# A helical minibinder against a Photorhabdus RCC1 domain-containing protein

The target is an RCC1 domain-containing protein from Photorhabdus, possibly a single domain of it.

Target sequence: MNQNDDFSLNGDTLIYQPYYYGVTIDNYSRRSTPIISNAITTVMLLQNGSMISWGGNGTKVPPEIAKLQDIVSISVTRYAFAALRANHSVVVWGHEDYGGQIPPEIAQLQDIVSISATSGAFAALRSNRSVVAWGIQSGGQLPPTIAKLQDIVSLSATDSAFSALRANRSVVGWGEGGWGYIPPEIAQLNDIVSLSATDFAAFAGLRADGSVVCWGGREGGIPSEIAKLKDLVSLSPAGNCAFAALRANGSVVAWGLQGLNVQVPPGIARLQDIVSLSSSGRSFSVLRENGERLAWDVGNDNIVHSEYDD

Starting binder sequence: SREEYIRREIERLQNYIEKVEKLLAKTSDEEKRFIHKDQLAHGYFKLAFHLLMNGVLGDLYKKALAMYYYYR

Structure prediction before any mutation:
Amino acid sequence: MNQNDDFSLNGDTLIYQPYYYGVTIDNYSRRSTPIISNAITTVMLLQNGSMISWGGNGTKVPPEIAKLQDIVSISVTRYAFAALRANHSVVVWGHEDYGGQIPPEIAQLQDIVSISATSGAFAALRSNRSVVAWGIQSGGQLPPTIAKLQDIVSLSATDSAFSALRANRSVVGWGEGGWGYIPPEIAQLNDIVSLSATDFAAFAGLRADGSVVCWGGREGGIPSEIAKLKDLVSLSPAGNCAFAALRANGSVVAWGLQGLNVQVPPGIARLQDIVSLSSSGRSFSVLRENGERLAWDVGNDNIVHSEYDD
Amino acid sequence: SREEYIRREIERLQNYIEKVEKLLAKTSDEEKRFIHKDQLAHGYFKLAFHLLMNGVLGDLYKKALAMYYYYR
């Protein structure tokens, strides 16, 4: 018998109680200050564009970066941070091997439009639709075939890998070991319209016909009833070990790691007036047409949180 | 093959874990030791998950799970 139950053993099924990488927290204001954590520190982006940090072991925002008041977003690896500035440049701090040291040629860029991260590497999308990457070698070193592309429209990341959506609606991937591998039957598709990823290892692609494909980790295995759907209109931005998707009739479905309760709670599953999905850490949330936000945690016993709750 | 891919990824994780264990053993700085312990927890978690997802529940899996708990 194990003395610790962080890998909850429900029979032989491993249920990971994960330490989550930070996500932008959807809050009560559209200009809400995001709070993001990695294994060592929590950082909050303030409304004036500066940052504060607390908690963990000791990687505070360096004074020269703390003085900045033009930060627009923060991304993290497990031990490092990247902040996108309003002038489209990037500053980094934290563990050098995990992306806390940025190559000078990337540091000089002033056309970065977004940043994605694995546990060890950052990838940044440039306005010319090319990608640069830095950090631990498994994700910080782009394959040459990907480095030369100039048609990347979005990036998505798991703990160990990146996927990139191209303007021709195909996907490419790279990362640690084989986690960036895209099976040929998916790699040959030219109708992928958006990407999503779990925190652990799975990617999902929404197809133009309203269906979804998944690759990477086994938590992406799609139940047959969901695999048949042709009316999906969006995927959640990022999930723990699970995906959620919005259907055209305003309802939501979810799927994910076997042995973890990933079902949409009955109180939300009955709804047909959902207009958007988001996620933060272990939680998915939905916005209803009437303005109400509801949320649930992956692995929770059908508990629904409402912003109207006391 | 898929079996060969799984074997190579397991070997990569084991090599990484061994490297970090050596670093931890010779490091006295507490900030670095904290990071190395977390690196080991994360590495053992990934190893255990890879083994579990591929149905390899022998001694290596049990050790990886136990070492994850030890370092976290």

All structures here are modeled, so every effect on binding is a prediction rather than a measurement.

## The contacts with target Y98 and R218

The first candidate makes the substitutions Y16H and N54S in the starting binder, and it is expected to bind the target less avidly. Binder Y16, on helix 1, hydrogen-bonds to target Y98, and binder N54, on helix 2, to target R218. Neither shorter replacement holds a steady contact, and the binder settles differently. Lost reach is a plausible cause, though the two effects cannot be separated. The starting design remains the template, the best design yet and the basis of the next candidate.

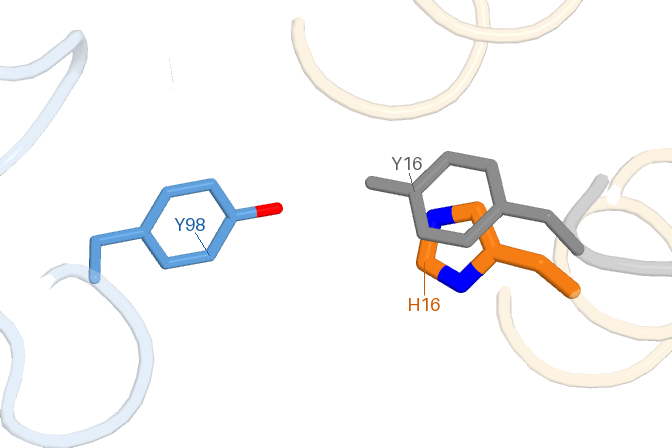
Y16H beside target Y98, with the old side chain in gray, the new one in orange and target residues in blue. The close-ups each come from a single predicted structure, whose polar contacts are dashed; the discussion ignores those that don't recur across predictions.

The K19E/M53Q variant is predicted to bind better. Position 19 on helix 1 has no steady target contact with either charge. On helix 2, Q53 preserves methionine's packing and backbone hydrogen bond with target R218, while trading target L257 for W179. A polar side chain may suit this charged neighborhood, but K19E could also contribute, perhaps by stabilizing the binder. Both substitutions enter the template.

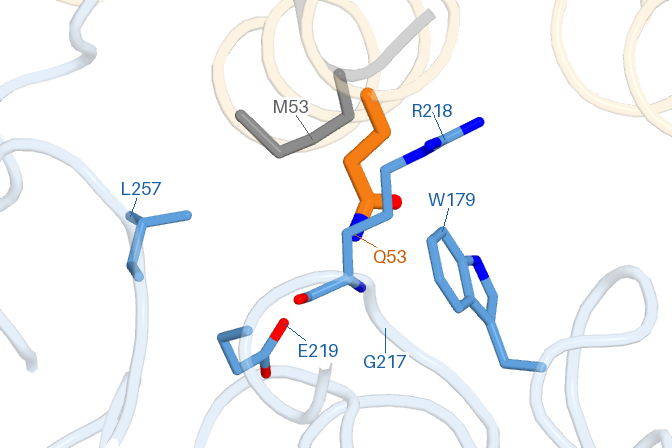
M53Q among target W179, R218, E219 and L257.

## The target's N-terminal segment and the middle of helix 2

Y69K is predicted to improve binding. On helix 3, the tyrosine only grazes target I15, whereas the lysine lies against target L9. Lysine's hydrocarbon stem can cover a leucine while leaving its charge in water, which may explain the gain. K69 is carried forward.

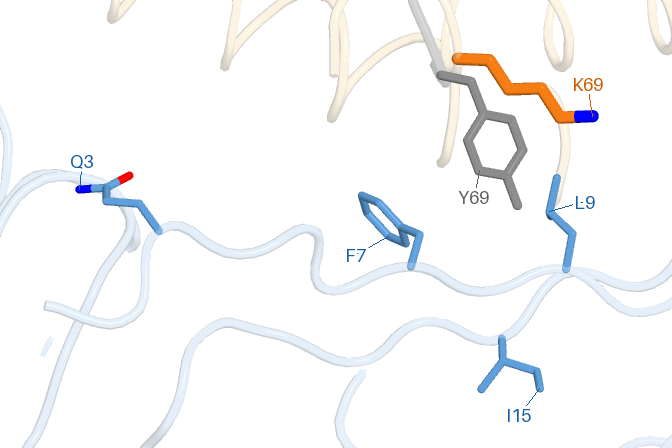
Y69K near target F7, L9 and I15.

For E9H with F45Y, predicted affinity is severely compromised. Binder H9 rests against target G177 and removes a negative charge from beside target E176, but binder R12 loses its salt bridge to that same glutamate. On helix 2, F45 touches target F7, L14, I15, Y16 and F200, of which Y45 retains only L14 and F200. Either change could be responsible, and the template stays as it is.

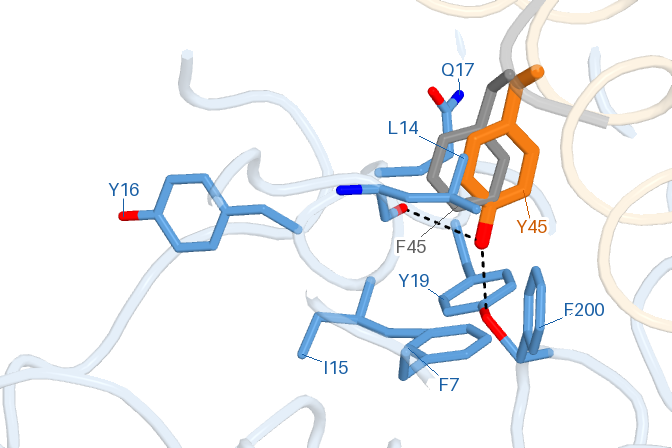
F45Y with target F7, L14, I15, Y16 and F200.

The A41R mutant is expected to bind less avidly than the template. Alanine at this helix 2 position has no steady target contact, and arginine brings a positive charge into the vicinity of target R78. Repulsion is the likely cost, so A41 stays.

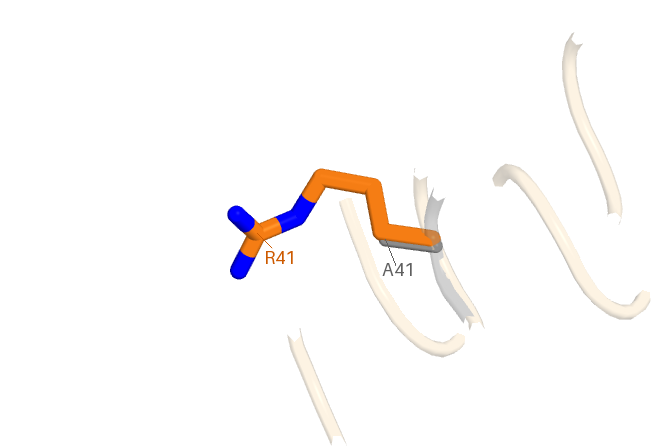
A41R, with no target residue near enough to be drawn.

The Y68F variant is predicted to bind about equally well. Binder Y68, on helix 3, leans on target F7, while phenylalanine, lacking the hydroxyl, finds no lasting partner. That contact appears to contribute little, and the template keeps its tyrosine.

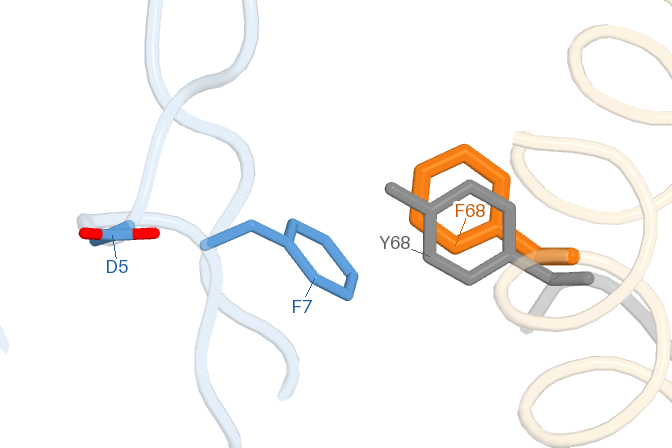
Y68F near target D5 and F7.

## Around target W179 and L14

F45Y together with H50F is expected to improve binding. Both sit on helix 2. Y45 keeps target I15 and F200, gives up the other contacts of F45, and uses its hydroxyl to hydrogen-bond to target N240. Where H50 only brushes target W179, F50 presses against it, a natural pairing of nonpolar rings.

F45Y also appeared in the poor E9H candidate, where it made no bond to N240. Its value may depend on context, or the accompanying substitutions may drive both outcomes. Y45 and F50 join the template.

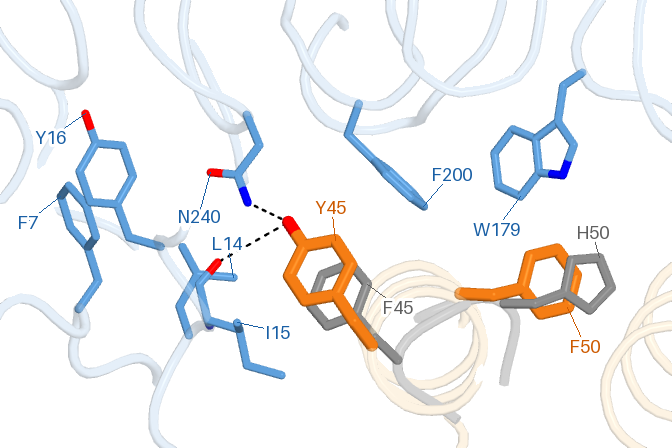
F45Y and H50F with target I15, W179, F200 and N240.

Predicted affinity for R12H with Y68T is compromised. Binder R12, on helix 1, lies along target E176 and G177 and forms a salt bridge with E176. Histidine, shorter and mostly neutral, reduces this to a hydrogen bond and packing with E176. Since binder T68 touches target I15 just as Y68 does in this template, the missing salt bridge is the likelier cause. Neither substitution is kept.

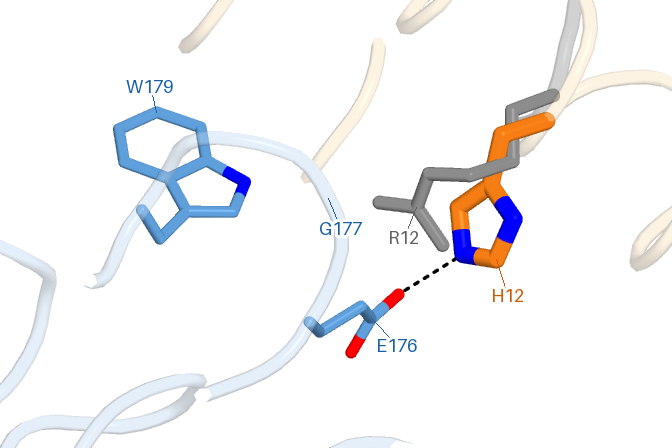
R12H beside target E176, G177 and W179.

The E9Q/L52E mutant is expected to bind far less avidly than the template. Binder E9 hydrogen-bonds to target W179, whereas Q9 merely skims G177. Binder L52, on helix 2, nestles against target L9 and L14, and E52 keeps only L9. The binder moves, and its R12 salt bridge breaks. Placing a carboxylate among leucines is probably costly, but both candidates that replace E9 also lose that bridge, so either site may matter. The template is unchanged.

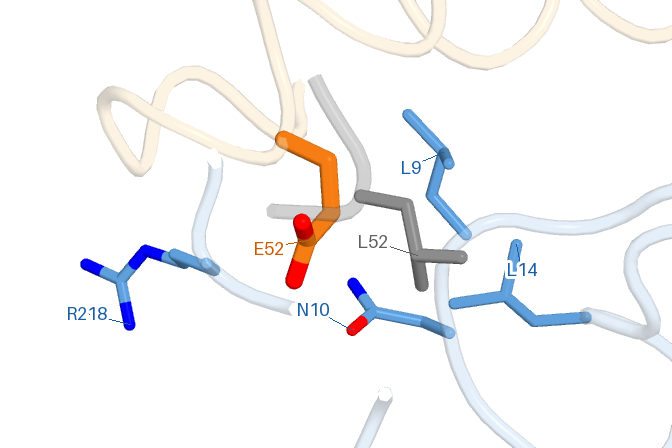
L52E near target L9, L14 and R218.

The F50W/Q53K variant is predicted to bind much worse. Binder W50 still meets target W179 and extends to G178. K53, however, gives up glutamine's hydrogen bonds to target R218 and E219 and hardly reaches the surface. The binder repositions, pulling its F49 away from target L257. The larger ring may crowd the site, or the lysine may be repelled by R218. Both are discarded.

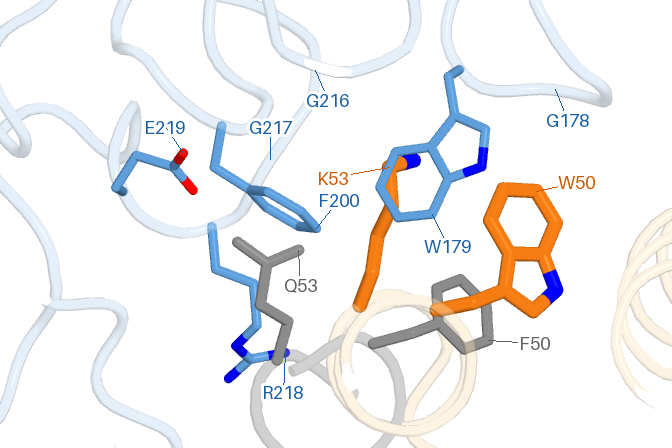
F50W and Q53K with target G178, W179, R218 and E219.

I35S with L52V is expected to impair binding severely. Each shrinks a hydrophobic side chain on helix 2. Serine all but loses the contact that binder I35 makes with target Y79, and V52 reaches target L9 but no longer L14. Binder F49 also leaves L14. Reduced nonpolar coverage is a reasonable explanation, with neither site singled out, and the template retains I35 and L52.

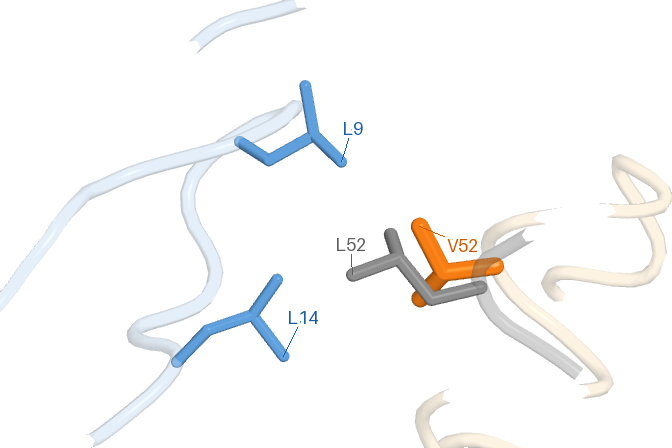
L52V beside target L9 and L14.

With F50A alone, predicted affinity is compromised. Alanine scarcely reaches target W179, and the binder slides into a placement without the hydrogen bond from its Y45 to target N240. Binder I6 picks up W179, apparently without compensating. This single substitution supports a direct role for the F50 ring, which stays.

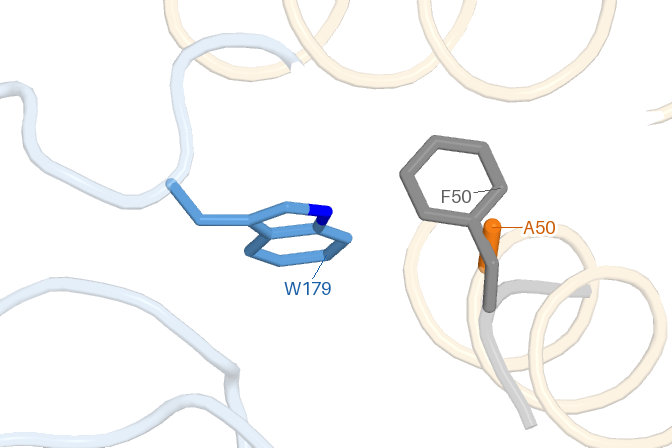
F50A next to target W179.

The Q53A mutant is expected to bind more avidly than the template. Glutamine's hydrogen bonds to target R218 and E219 disappear, and alanine makes only glancing contact with R218 and L257. Helix 1, however, gains: binder Y5 hydrogen-bonds to target W179, E9 to the backbone of target G178, and L13 rests on W179.

Exposed hydrogen bonds compete with water and can be worth little. Alanine also favors helices and may let the binder seat more closely. The loss of those bonds alone is therefore unlikely to explain the poor F50W/Q53K result. A53 enters the template.

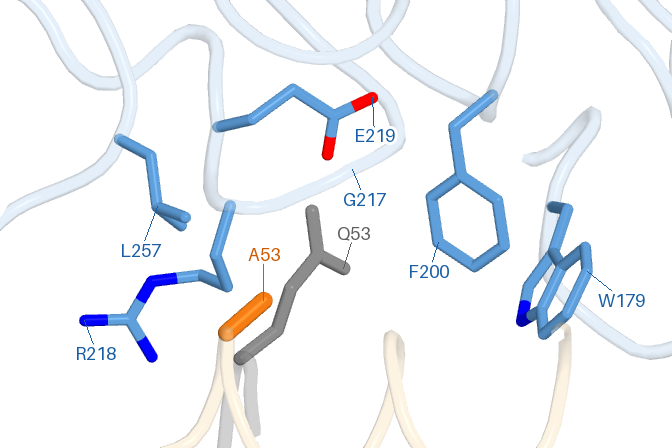
Q53A among target W179, R218, E219 and L257.

## Helix 2 from target Y79 to L257

The Q39V/L52I variant is predicted to bind far worse, and modeling finds no reliable placement for it, so its new contacts are unknown. In the template, binder Q39 lies against target Y79, makes a backbone hydrogen bond with it and also bonds to Y98, while binder L52 now meets target L257. Valine cannot form side-chain hydrogen bonds, and both replacements branch at the beta carbon, which helices tolerate less well. Either could contribute, and neither is kept.

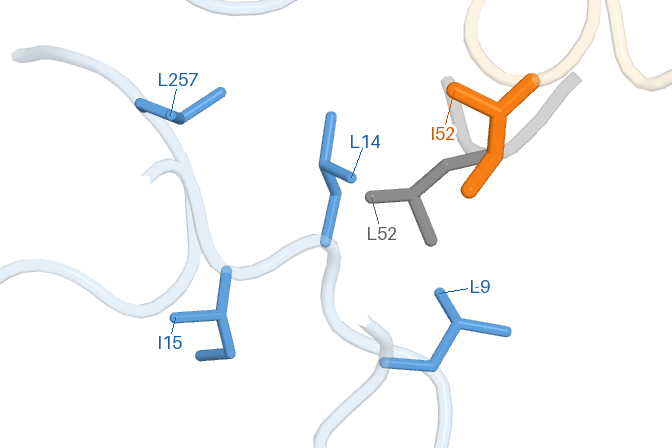
L52I with target L9, L14, I15 and L257.

Y45H with F49W is expected to impair binding greatly. Binder Y45 covers target L14, Q17 and F200 and bonds to N240, whereas H45 is left just grazing N240. Binder F49 sits among target L14, F200, E219, N240 and L257, and W49 retains only F200 and L257. The binder is displaced, undoing the helix 1 contacts gained with A53. This aromatic pair seems sensitive to size and shape, and the template keeps Y45 and F49.

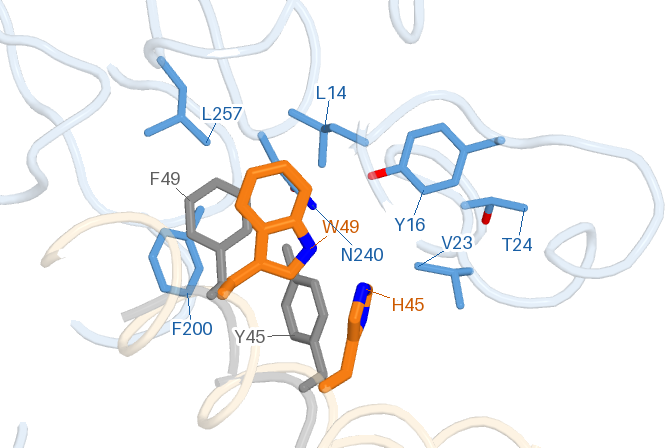
Y45H and F49W with target L14, F200, N240 and L257.

Predicted affinity for K46P with F50H is severely compromised, and no trustworthy bound arrangement emerges. In the template, binder K46 forms a salt bridge with target E176 and lays its stem against W179 and F200. Proline removes the charge and probably distorts helix 2, since it lacks a backbone NH. H50 restores a residue that earlier met W179 only lightly. Neither is adopted.

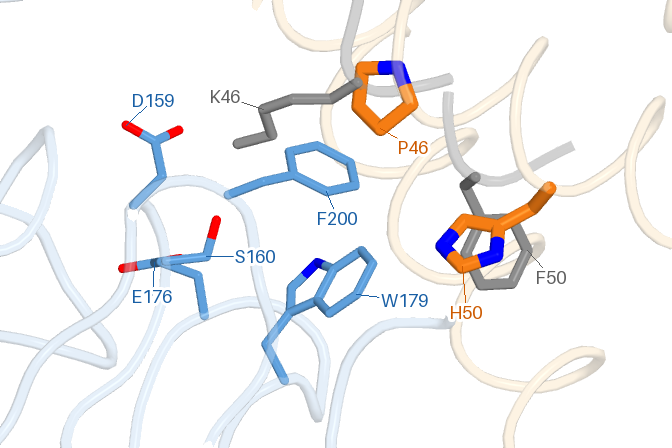
K46P and F50H near target D159, E176, W179 and F200.

## The whole interface

The best design is the Q53A candidate, which carries K19E, F45Y, H50F, M53A and Y69K relative to the start. It is predicted to bind far better than the starting binder, with a confidently modeled interface.

Final binder sequence: SREEYIRREIERLQNYIEEVEKLLAKTSDEEKRFIHKDQLAHGYYKLAFFLLANGVLGDLYKKALAMYKYYR

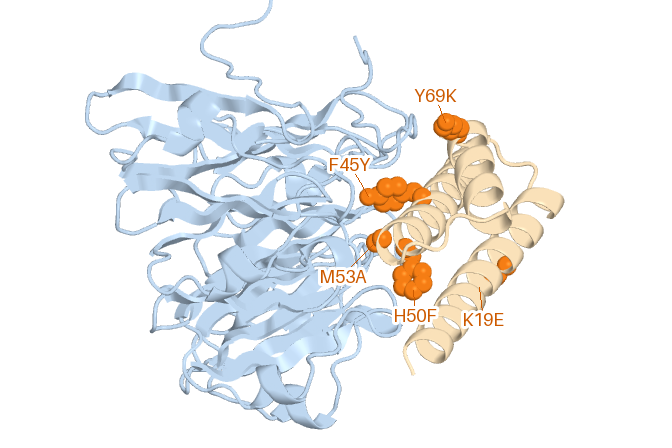
The final complex, with the target in pale blue, the binder in pale orange and the side chains that differ from the start as orange spheres.

The predictions favor an intact helix 2 with an aromatic center: binder Y45 and F49 over target L14, F200 and N240, and F50 against target W179. Leucine at 52 and isoleucine at 35 supply flanking nonpolar contacts, while alanine is preferred to glutamine at 53. On helix 3, lysine is favored over tyrosine at 69, and the Y68 hydroxyl seems dispensable.

Around this center, the models favor positive binder residues at 12 and 46 facing target E176, E9 bonding to target G178 and W179, and Q39 meeting target Y79 and Y98. Binder D38 pairs with target R78 and binder H42 with target D159, though neither binder position was varied.

The predictions argue against a positive charge at binder position 41, near target R78, and against removing the ring at 50. With less certainty, because these changes came in pairs, they also disfavor replacing E9, R12, Q39 or L52, tryptophan at 49 or 50, histidine at 45, serine at 35, lysine at 53 and proline within helix 2.